The starting design is a nanobody against the zebrafish E3 ubiquitin-protein ligase MYLIP-A.

Starting design: EVQLVESGGGVVQPGGSLRLSCAASGFTVSYNYLYWYRQAAGIERELIASITSGGSTNYVDSVKGRFTISRDNSENTMYLQMNSLRAEDTGLYYCTAELRTYTFDEGSEYDYWGQGTLVTVSS

Target: MLCHVTRPDAVVMEIEVDAKANGEDCLNKVCRKLGIIEVDYFGLQFSGSKGENLWLNLRNRISQQMDNLTPCRLRLRVKFFVEPHLILQEQTRHLFFMHVKEDLHRGHLRMCSEQAQELSALLAQAEFGDYNQNTAKYWYTELCGSEPNQTTINSIIAKHKALEGLSQASVEYQALQLVSSLEHYGVEWHWARDAEAQRLAIGVGPEGIAICRDDFSLVNRISYPIIQIATQSGKSVYLTVTKESSDSVVLLFKLISNRAASGLYRAITETHAFYRCDT

In silico complex, binder last:
């Protein structure tokens, strides 16, 4: 069976796997072609019939999880983010950087203007090298997605000049260090509704779960140590949470589909399992 | 506390009928996808019938038109009506649901299955 695997930089890889292959077989082939031995950070995503963004289950057959197999369309994404200093391979750090660059381009990263200007300078150094007056003005306009004011441009120029002589690998590492300091680094977002049908954004991260309103304002934060049980049933995910009084409370999240509910359940349980095991 | 208990298996002649029951406790059958599997000797479990929370049904080709999956929400019970039984329908029949649980202190996940009920089709 033929898989079209889109990399974080939008380059499409053609991967051929057995008709009975599981998700792990495809991910391993992708990582081998990219020279990645740190496979555990990565996963493959696909779109559900209702527009869900779903992780391919690595232990199950691909053919049982996807609606269209001609070709099987997958996206290589970072599934589990760690502090940049824990990443051993430069190629792995490069893929993390490309993932972050795409998220920045799509507006999925929140940062102050100073951090955004610093990141823009690092991206410019990574892609174009040392500051060059002839190319920089067009590049900064493209990076910002709109024409930035002269003060912003001058700030980016000053920061870019300060990076003179740094290699692509060095500035990609610095960019990851900057992004890893942001509040929502490594957080995967899921849309849900509570028991009263109010929309929530559920953030699943290395240390726990953030329950936010649809504008991403925080309602509650739940660390993994206070969660006893997660249950997925139909379109619902239930969390049994221990209060300080030793009483339990059950939180309900209702999602648009059974697949979406399974997706949130797996995000919570697999993220907990990953960071518990100290990989 | 979640349990699934199959019943209604037995010995029947070819062309005969049986009705299997799956009594559920600890969850609500009406809000879940429900499944029947069968396992012939030496073979892995095979999905044979499903019913969605909305009531849509699916069957494997070998049982389509002969088997009917249904549920009774007031009894919290799922059924498999099996008609025109054949020798190749012999096996252990299991019910399950799209229901899974993860325990954080152990880091363990588990699904819920019944013990199975044996159906033997022989002359």
């Amino acid at each position: 069976m033929l898989c079209h695997v889109t990399r974080p930089d939008a380059v499409v890889m053609e991967i051929e796997v057995d008709a009975k292959a599981n998700g792990e077989d495809c991910l391993n082939k992708v990582c081998r072609k990219l020279g990645i031995i740190e496979v555990d950070y990565f996963g493959l995503q696909f779109s559900g019939s209702k527009g869900e963004n779903l992780w391919l289950n690595l232990r199950n057959r691909i053919s049982q999880q996807m609606d269209n197999l001609t070709p099987c369309r997958l996206r290589l994404r970072v599934k589990f983010f760690v502090e940049p200093h824990l990443i051993l391979q430069e190629q792995t750090r490069h893929l993390f950087f490309m993932h972050v660059k795409e998220d920045l381009h799509r507006g999925h990263l929140r940062m102050c203007s100073e951090q955004a200007q610093e990141l823009s300078a690092l991206l410019a150094q990574a892609e174009f090298g040392d500051y060059n007056q002839n190319t920089a003005k067009y590049w900064y306009t493209e990076l910002c997605g709109s024409e930035p004011n002269q003060t912003t441009i001058n700030s980016i120029i000053a920061k870019h000049k300060a990076l003179e002589g740094l290699s692509q690998a060095s500035v990609e590492y610095q960019a990851l260090q900057l992004v890893s300091s942001l509040e929502h680094y490594g957080v995967e977002w899921h849309w849900a509704r509570d028991a009263e049908a109010q929309r929530l954004a559920i953030g699943v991260g290395p240390e726990g779960i953030a329950i936010c309103r649809d504008d991403f304002s925080l309602v509650n934060r739940i660390s993994y140590p206070i969660i006893q049980i997660a249950t997925q049933s139909g379109k619902s995910v239930y969390l049994t949470v221990t209060k300080e009084s030793s009483d339990s409370v059950v939180l309900l999240f209702k999602l648009i589909s059974n697949r979406a509910a399974s997706g949130l359940y797996r995000a919570i349980t697999e993220t907990h399992a990953f960071y518990r095991c100290d990989t | 506390e979640v349990q699934l208990v199959e019943s209604g298996g037995g010995v029947v002649q070819p062309g005969g009928s049986l009705r299997l029951s799956c009594a559920a406790s600890g969850f609500t059958v009406s809000y879940n996808y429900l499944y029947w599997y069968r396992q012939a000797a030496g073979i892995e479990r095979e999905l044979i019938a499903s019913i969605t929370s909305g009531g849509s049904t699916n069957y494997v080709d070998s049982v389509k038109g002969r088997f009917t999956i249904s549920r009774d929400n007031s009894e919290n019970t799922m059924y498999l009506q099996m008609n025109s039984l054949r020798a190749e329908d012999t096996g252990l029949y299991y019910c399950t649901a799209e229901l899974r649980t993860y325990t954080f202190d152990e880091g363990s996940e588990y699904d819920y299955w019944g013990q199975g009920t044996l159906v033997t089709v022989s002359s």

All structures and changes in binding described here are computed, and none is confirmed by experiment. Numbering is sequential along each chain, with no antibody scheme. Unless marked otherwise, residues up to 123 are the binder's and higher numbers are the target's.

The binder's CDR3 loop lies along a target strand, where Arg100, Tyr102 and Phe104 pair backbone to backbone with Gln232, Ala230 and Gln228. Tyr102 and Phe104 also rest against a neighbouring helix, and CDR1 sits by Ser233 and Asn258.

## Design 1

What happens with asparagine in place of Tyr102, isoleucine in place of Phe104 and aspartate in place of Glu109? The design is predicted to bind far more weakly, so the start remains the running best.

Originally, Tyr102 lies against Tyr265, Thr269 and His272, Phe104 nestles among residues including Ile227 and Ile268, and Glu109 hydrogen-bonds to Tyr265. The mutant cannot be placed reliably, so lost aromatic packing is only a likely explanation.

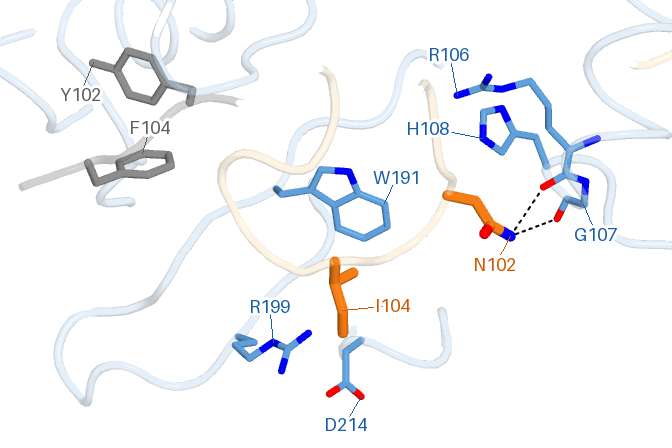
Isoleucine in place of Phe104 and asparagine in place of Tyr102, with the old binder overlaid on the new pose (old side chains gray, new orange), near target Arg106, His108 and Trp191 (blue). Only one of the repeated predictions is pictured each time, with dashes for its possible hydrogen bonds; a bond that most other predictions lack is treated as absent in the text.

## Design 2

How do aspartate in place of Tyr31, tyrosine in place of Thr52 and phenylalanine in place of Leu99 fare? The design is slightly superior by the score and becomes the running best.

Phe99 keeps leucine's contact with Ser233 and reaches Thr231, while the Asp31 backbone gains a hydrogen bond to Asn258. Either may offset the lost bond between Thr101 and Thr231. Position 52 makes no lasting contact.

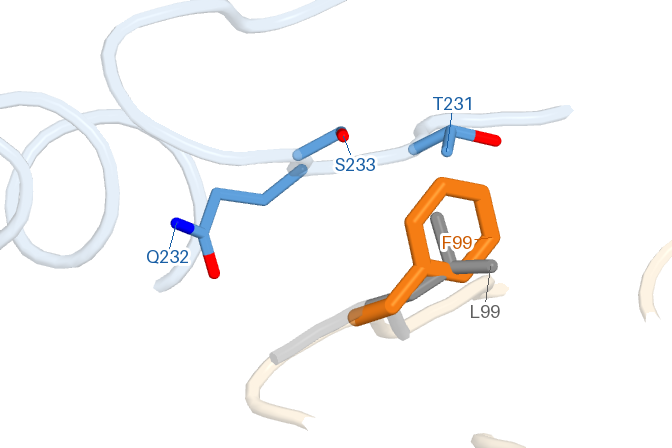
Phenylalanine in place of Leu99, beside target Thr231, Gln232 and Ser233.

## Design 3

What follows from threonine in place of Tyr52, isoleucine in place of Phe99 and proline in place of Asp105? Tighter binding is predicted, and all three mutations carry forward.

Ile99 touches only Ser233, and Thr101 regains its bond to Thr231, perhaps because the ring is out of the way. Pro105 keeps the backbone bond to Arg276, and Tyr102 gains a hydrogen bond to the Thr269 backbone. However, Asp31 loses its Asn258 bond and Phe104 withdraws from Tyr224 and Ile268.

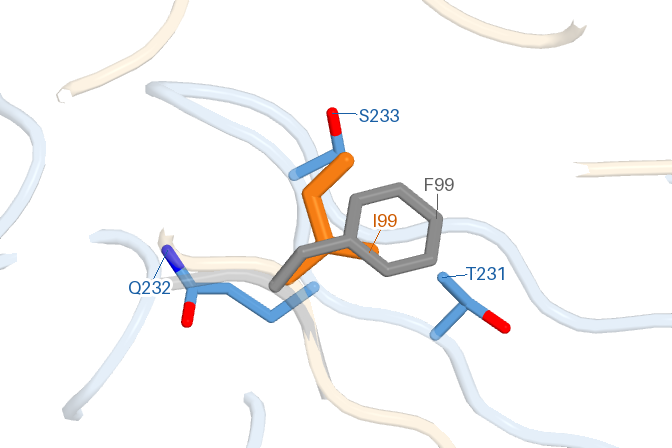
Isoleucine in place of Phe99, beside target Thr231, Gln232 and Ser233.

## Design 4

What about phenylalanine in place of Val29, tyrosine in place of Thr101 and aspartate in place of Pro105? The combination is predicted to be damaging and is dropped.

Tyr101 leans on Ile229 and Thr231 but lacks threonine's hydrogen bond, and Ile99 loses Ser233. A small hydroxyl side chain may suit this strand better. Position 29 stays off the interface, and a new salt bridge from Asp31 to Lys254 apparently does not compensate.

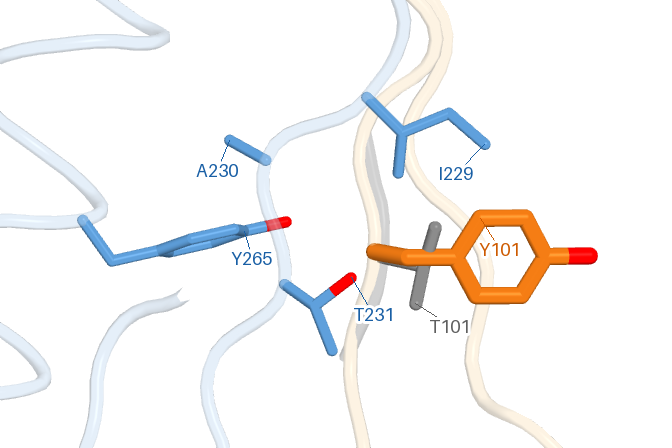
Tyrosine in place of Thr101, with target Ile229, Ala230, Thr231 and Tyr265.

## Design 5

How does the binder respond to glutamate in place of Ser53, tryptophan in place of Ile99 and aspartate in place of Pro105? By the score it is inferior, and the running best stands.

In CDR2, position 53 trades a hydrogen bond to Asn258 for a salt bridge with Lys235. Trp99 adds contact with Thr231, while Asp105 only grazes Arg276. The lost hydrogen bonds may outweigh these gains.

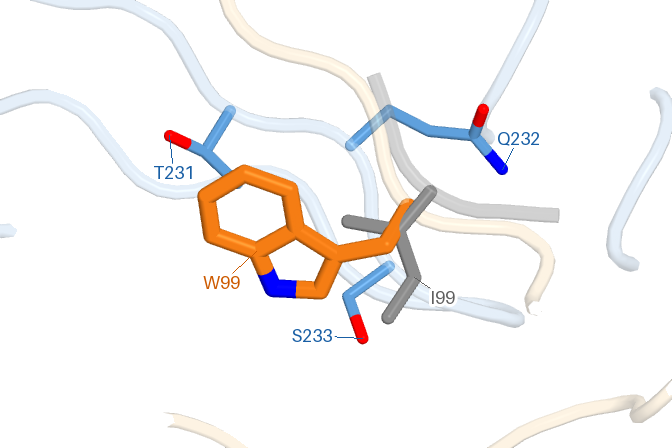
Tryptophan in place of Ile99, beside target Thr231, Gln232 and Ser233.

## Design 6

What comes of histidine in place of Thr28, glutamate in place of Thr103 and aspartate in place of Pro105? Predicted binding is about unchanged, and the mutations are not kept.

Glu103 settles against Ile229, whereas threonine only brushes Gln228. Position 105 loses its bond to Arg276, and position 28 stays clear of the target. Gains and losses may cancel.

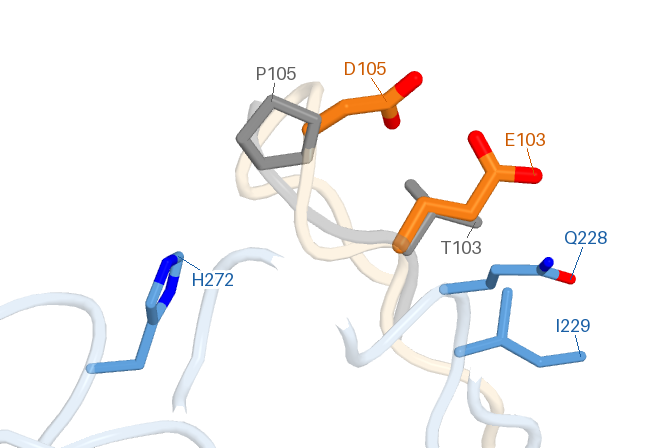
Glutamate in place of Thr103 and aspartate in place of Pro105, with target Gln228, Ile229 and His272.

## Design 7

Where do glutamate in place of Asp31, tryptophan in place of Tyr102 and aspartate in place of Pro105 lead? They are predicted to be tolerated, without displacing the running best.

Trp102 preserves tyrosine's helix packing and its bonds to Ala230 and His272, and extends to Ala273. This suggests that either hydrogen-bonding aromatic fits. Glu31 forms a salt bridge with Lys254, while position 105 lets go of Arg276.

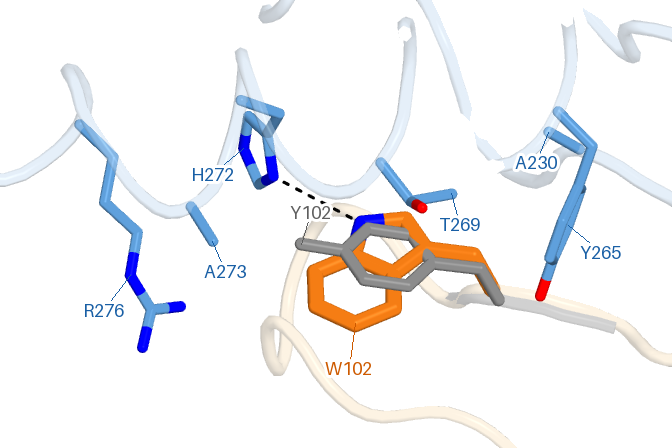
Tryptophan in place of Tyr102, with target Ala230, Tyr265, Thr269, His272 and Ala273.

## Design 8

What is the effect of tyrosine in place of Asp31, valine in place of Thr103 and aspartate in place of Pro105? This design is predicted to bind more weakly and is set aside.

Tyr31, like aspartate, only skims the target, Val103 gains contact with Ile229, and Asp105 holds the Arg276 bond. The contacts do not clearly explain the result, though removing a negative charge near Lys254 may matter.

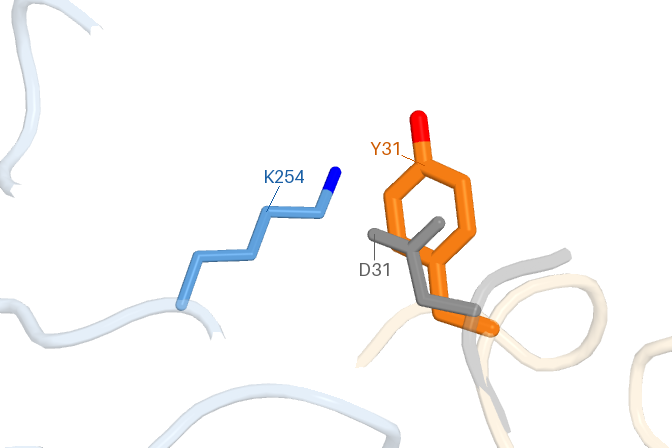
Tyrosine in place of Asp31, near target Lys254.

## Design 9

How do glutamate in place of Asp31, tryptophan in place of Glu98 and aspartate in place of Pro105 compare? Together they are predicted to be slightly advantageous, giving a new running best.

Glu98 hardly meets the strand, whereas Trp98 lies against helix residues Asn258, Arg259 and Ser262, plausibly burying more surface. The Glu31 backbone bonds to Asn258, and Phe104 recovers Tyr224 and Ile268, although Asp105 leaves Arg276. No mutation can take sole credit.

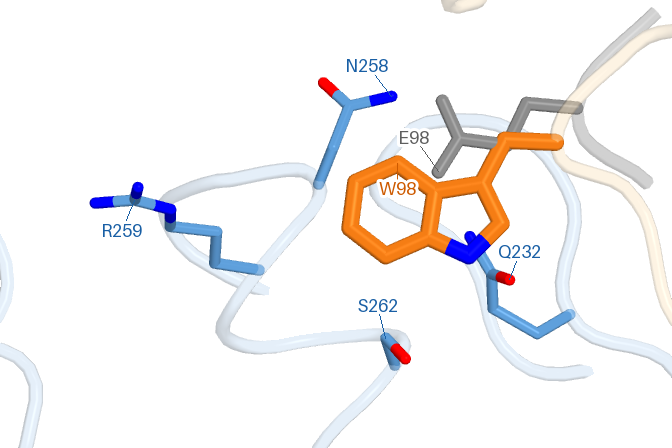
Tryptophan in place of Glu98, with target Gln232, Asn258, Arg259 and Ser262.

## Design 10

What happens with aspartate in place of Glu31, tyrosine in place of Ser53 and serine in place of Trp98? The result is inferior by the score and is discarded.

Ser98 gives up the helix contacts and just brushes Gln232. Tyr53 touches Asn258 without serine's hydrogen bond, while Asp31 retains the backbone bond there. The losses at 53 and 98 could both contribute.

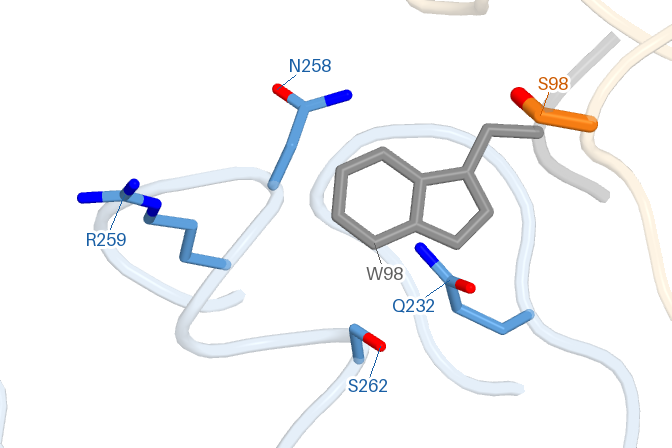
Serine in place of Trp98, with target Gln232, Asn258, Arg259 and Ser262.

## Design 11

And aspartate in place of Glu31, glutamate in place of Trp98 and lysine in place of Glu106? The design is roughly level by the score, so the running best stays.

Lys106 holds Arg276 through its backbone, as glutamate does, which may explain why charge reversal is tolerated. Glu98 loses the helix contacts, but Arg100 gains a hydrogen bond to Gln232 and Thr101 meets Ile229, possibly compensating.

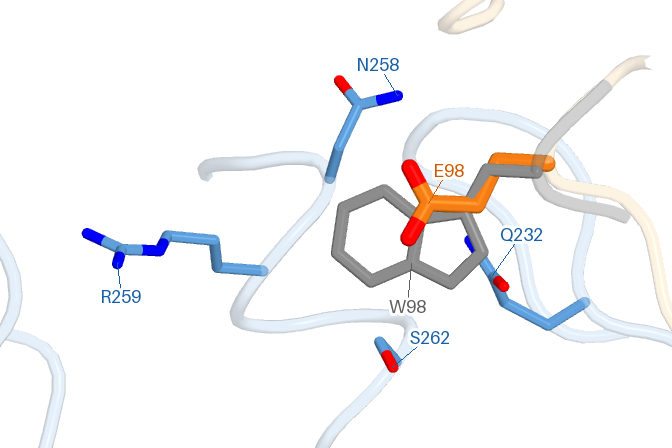
Glutamate in place of Trp98, with target Gln232, Asn258, Arg259 and Ser262.

## Design 12

What do aspartate in place of Ser30, aspartate in place of Glu31 and phenylalanine in place of Trp98 do? Much weaker binding is predicted, and none is retained.

Phe98 fails to reproduce tryptophan's helix packing, and positions 31 and 53 both lose their bonds to Asn258. Position 30 has no stable contact either way. A looser hold around Asn258 is a plausible cause.

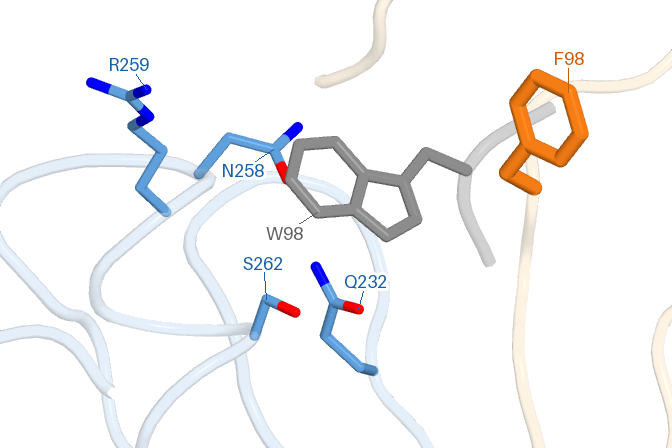
Phenylalanine in place of Trp98, with target Gln232, Asn258, Arg259 and Ser262.

## Design 13

How does tryptophan in place of Phe104 fare alone? It is predicted to be tolerated with no clear gain, so phenylalanine stays.

Trp104 keeps the strand contacts but exchanges Tyr224 and Ile268 for Thr269. It also hydrogen-bonds to His272, which Tyr102 releases, so the larger ring seems mainly to redistribute contacts.

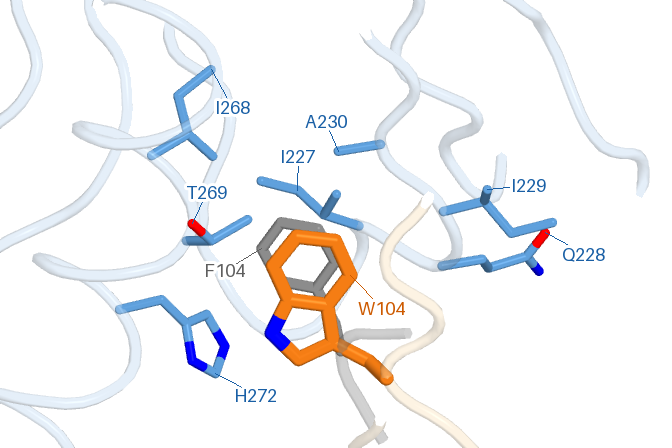
Tryptophan in place of Phe104, with target Ile227 to Ala230, Ile268, Thr269 and His272.

## Design 14

What results from glutamate in place of Thr28, aspartate in place of Glu31 and tyrosine in place of Trp98? The design is predicted to bind slightly more weakly and is not adopted.

Tyr98 rests on Gln232 instead of the helix, and positions 31 and 53 again lose their Asn258 bonds. Glu28 stays off the target. The Gln232 contact may soften the loss.

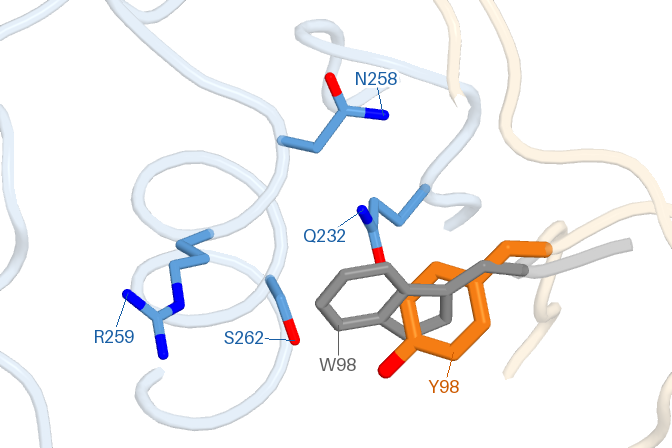
Tyrosine in place of Trp98, with target Gln232, Asn258, Arg259 and Ser262.

## What the target wants

Design 9 is the overall best, far superior to the start by the score, with a moderately confident modelled interface. It carries glutamate in place of Tyr31, tryptophan in place of Glu98 and isoleucine in place of Leu99.

Final design: EVQLVESGGGVVQPGGSLRLSCAASGFTVSENYLYWYRQAAGIERELIASITSGGSTNYVDSVKGRFTISRDNSENTMYLQMNSLRAEDTGLYYCTAWIRTYTFDEGSEYDYWGQGTLVTVSS

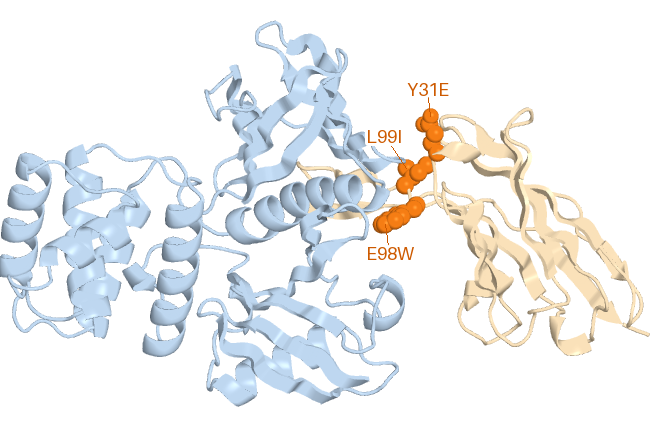
The final complex, with the target pale blue, the binder pale orange and side chains that differ from the start as orange spheres.

The predictions favor a CDR3 that pairs with the target strand through positions 100, 102 and 104. Large aromatics suit the latter two: tyrosine or tryptophan at 102, and phenylalanine or tryptophan at 104. Glu109 supports them by engaging Tyr265 and Arg266.

Less certainly, because mutations mostly come in groups, the predictions favor an acidic residue at 31, serine at 53 bonded to Asn258, isoleucine at 99 and threonine at 101. Tryptophan at 98 covers the helix, although a design with glutamate there does about as well. They disfavor shrinking 102, 104 and 109 together, and combinations that put bulk at 101 or break the Ser53 bond to Asn258.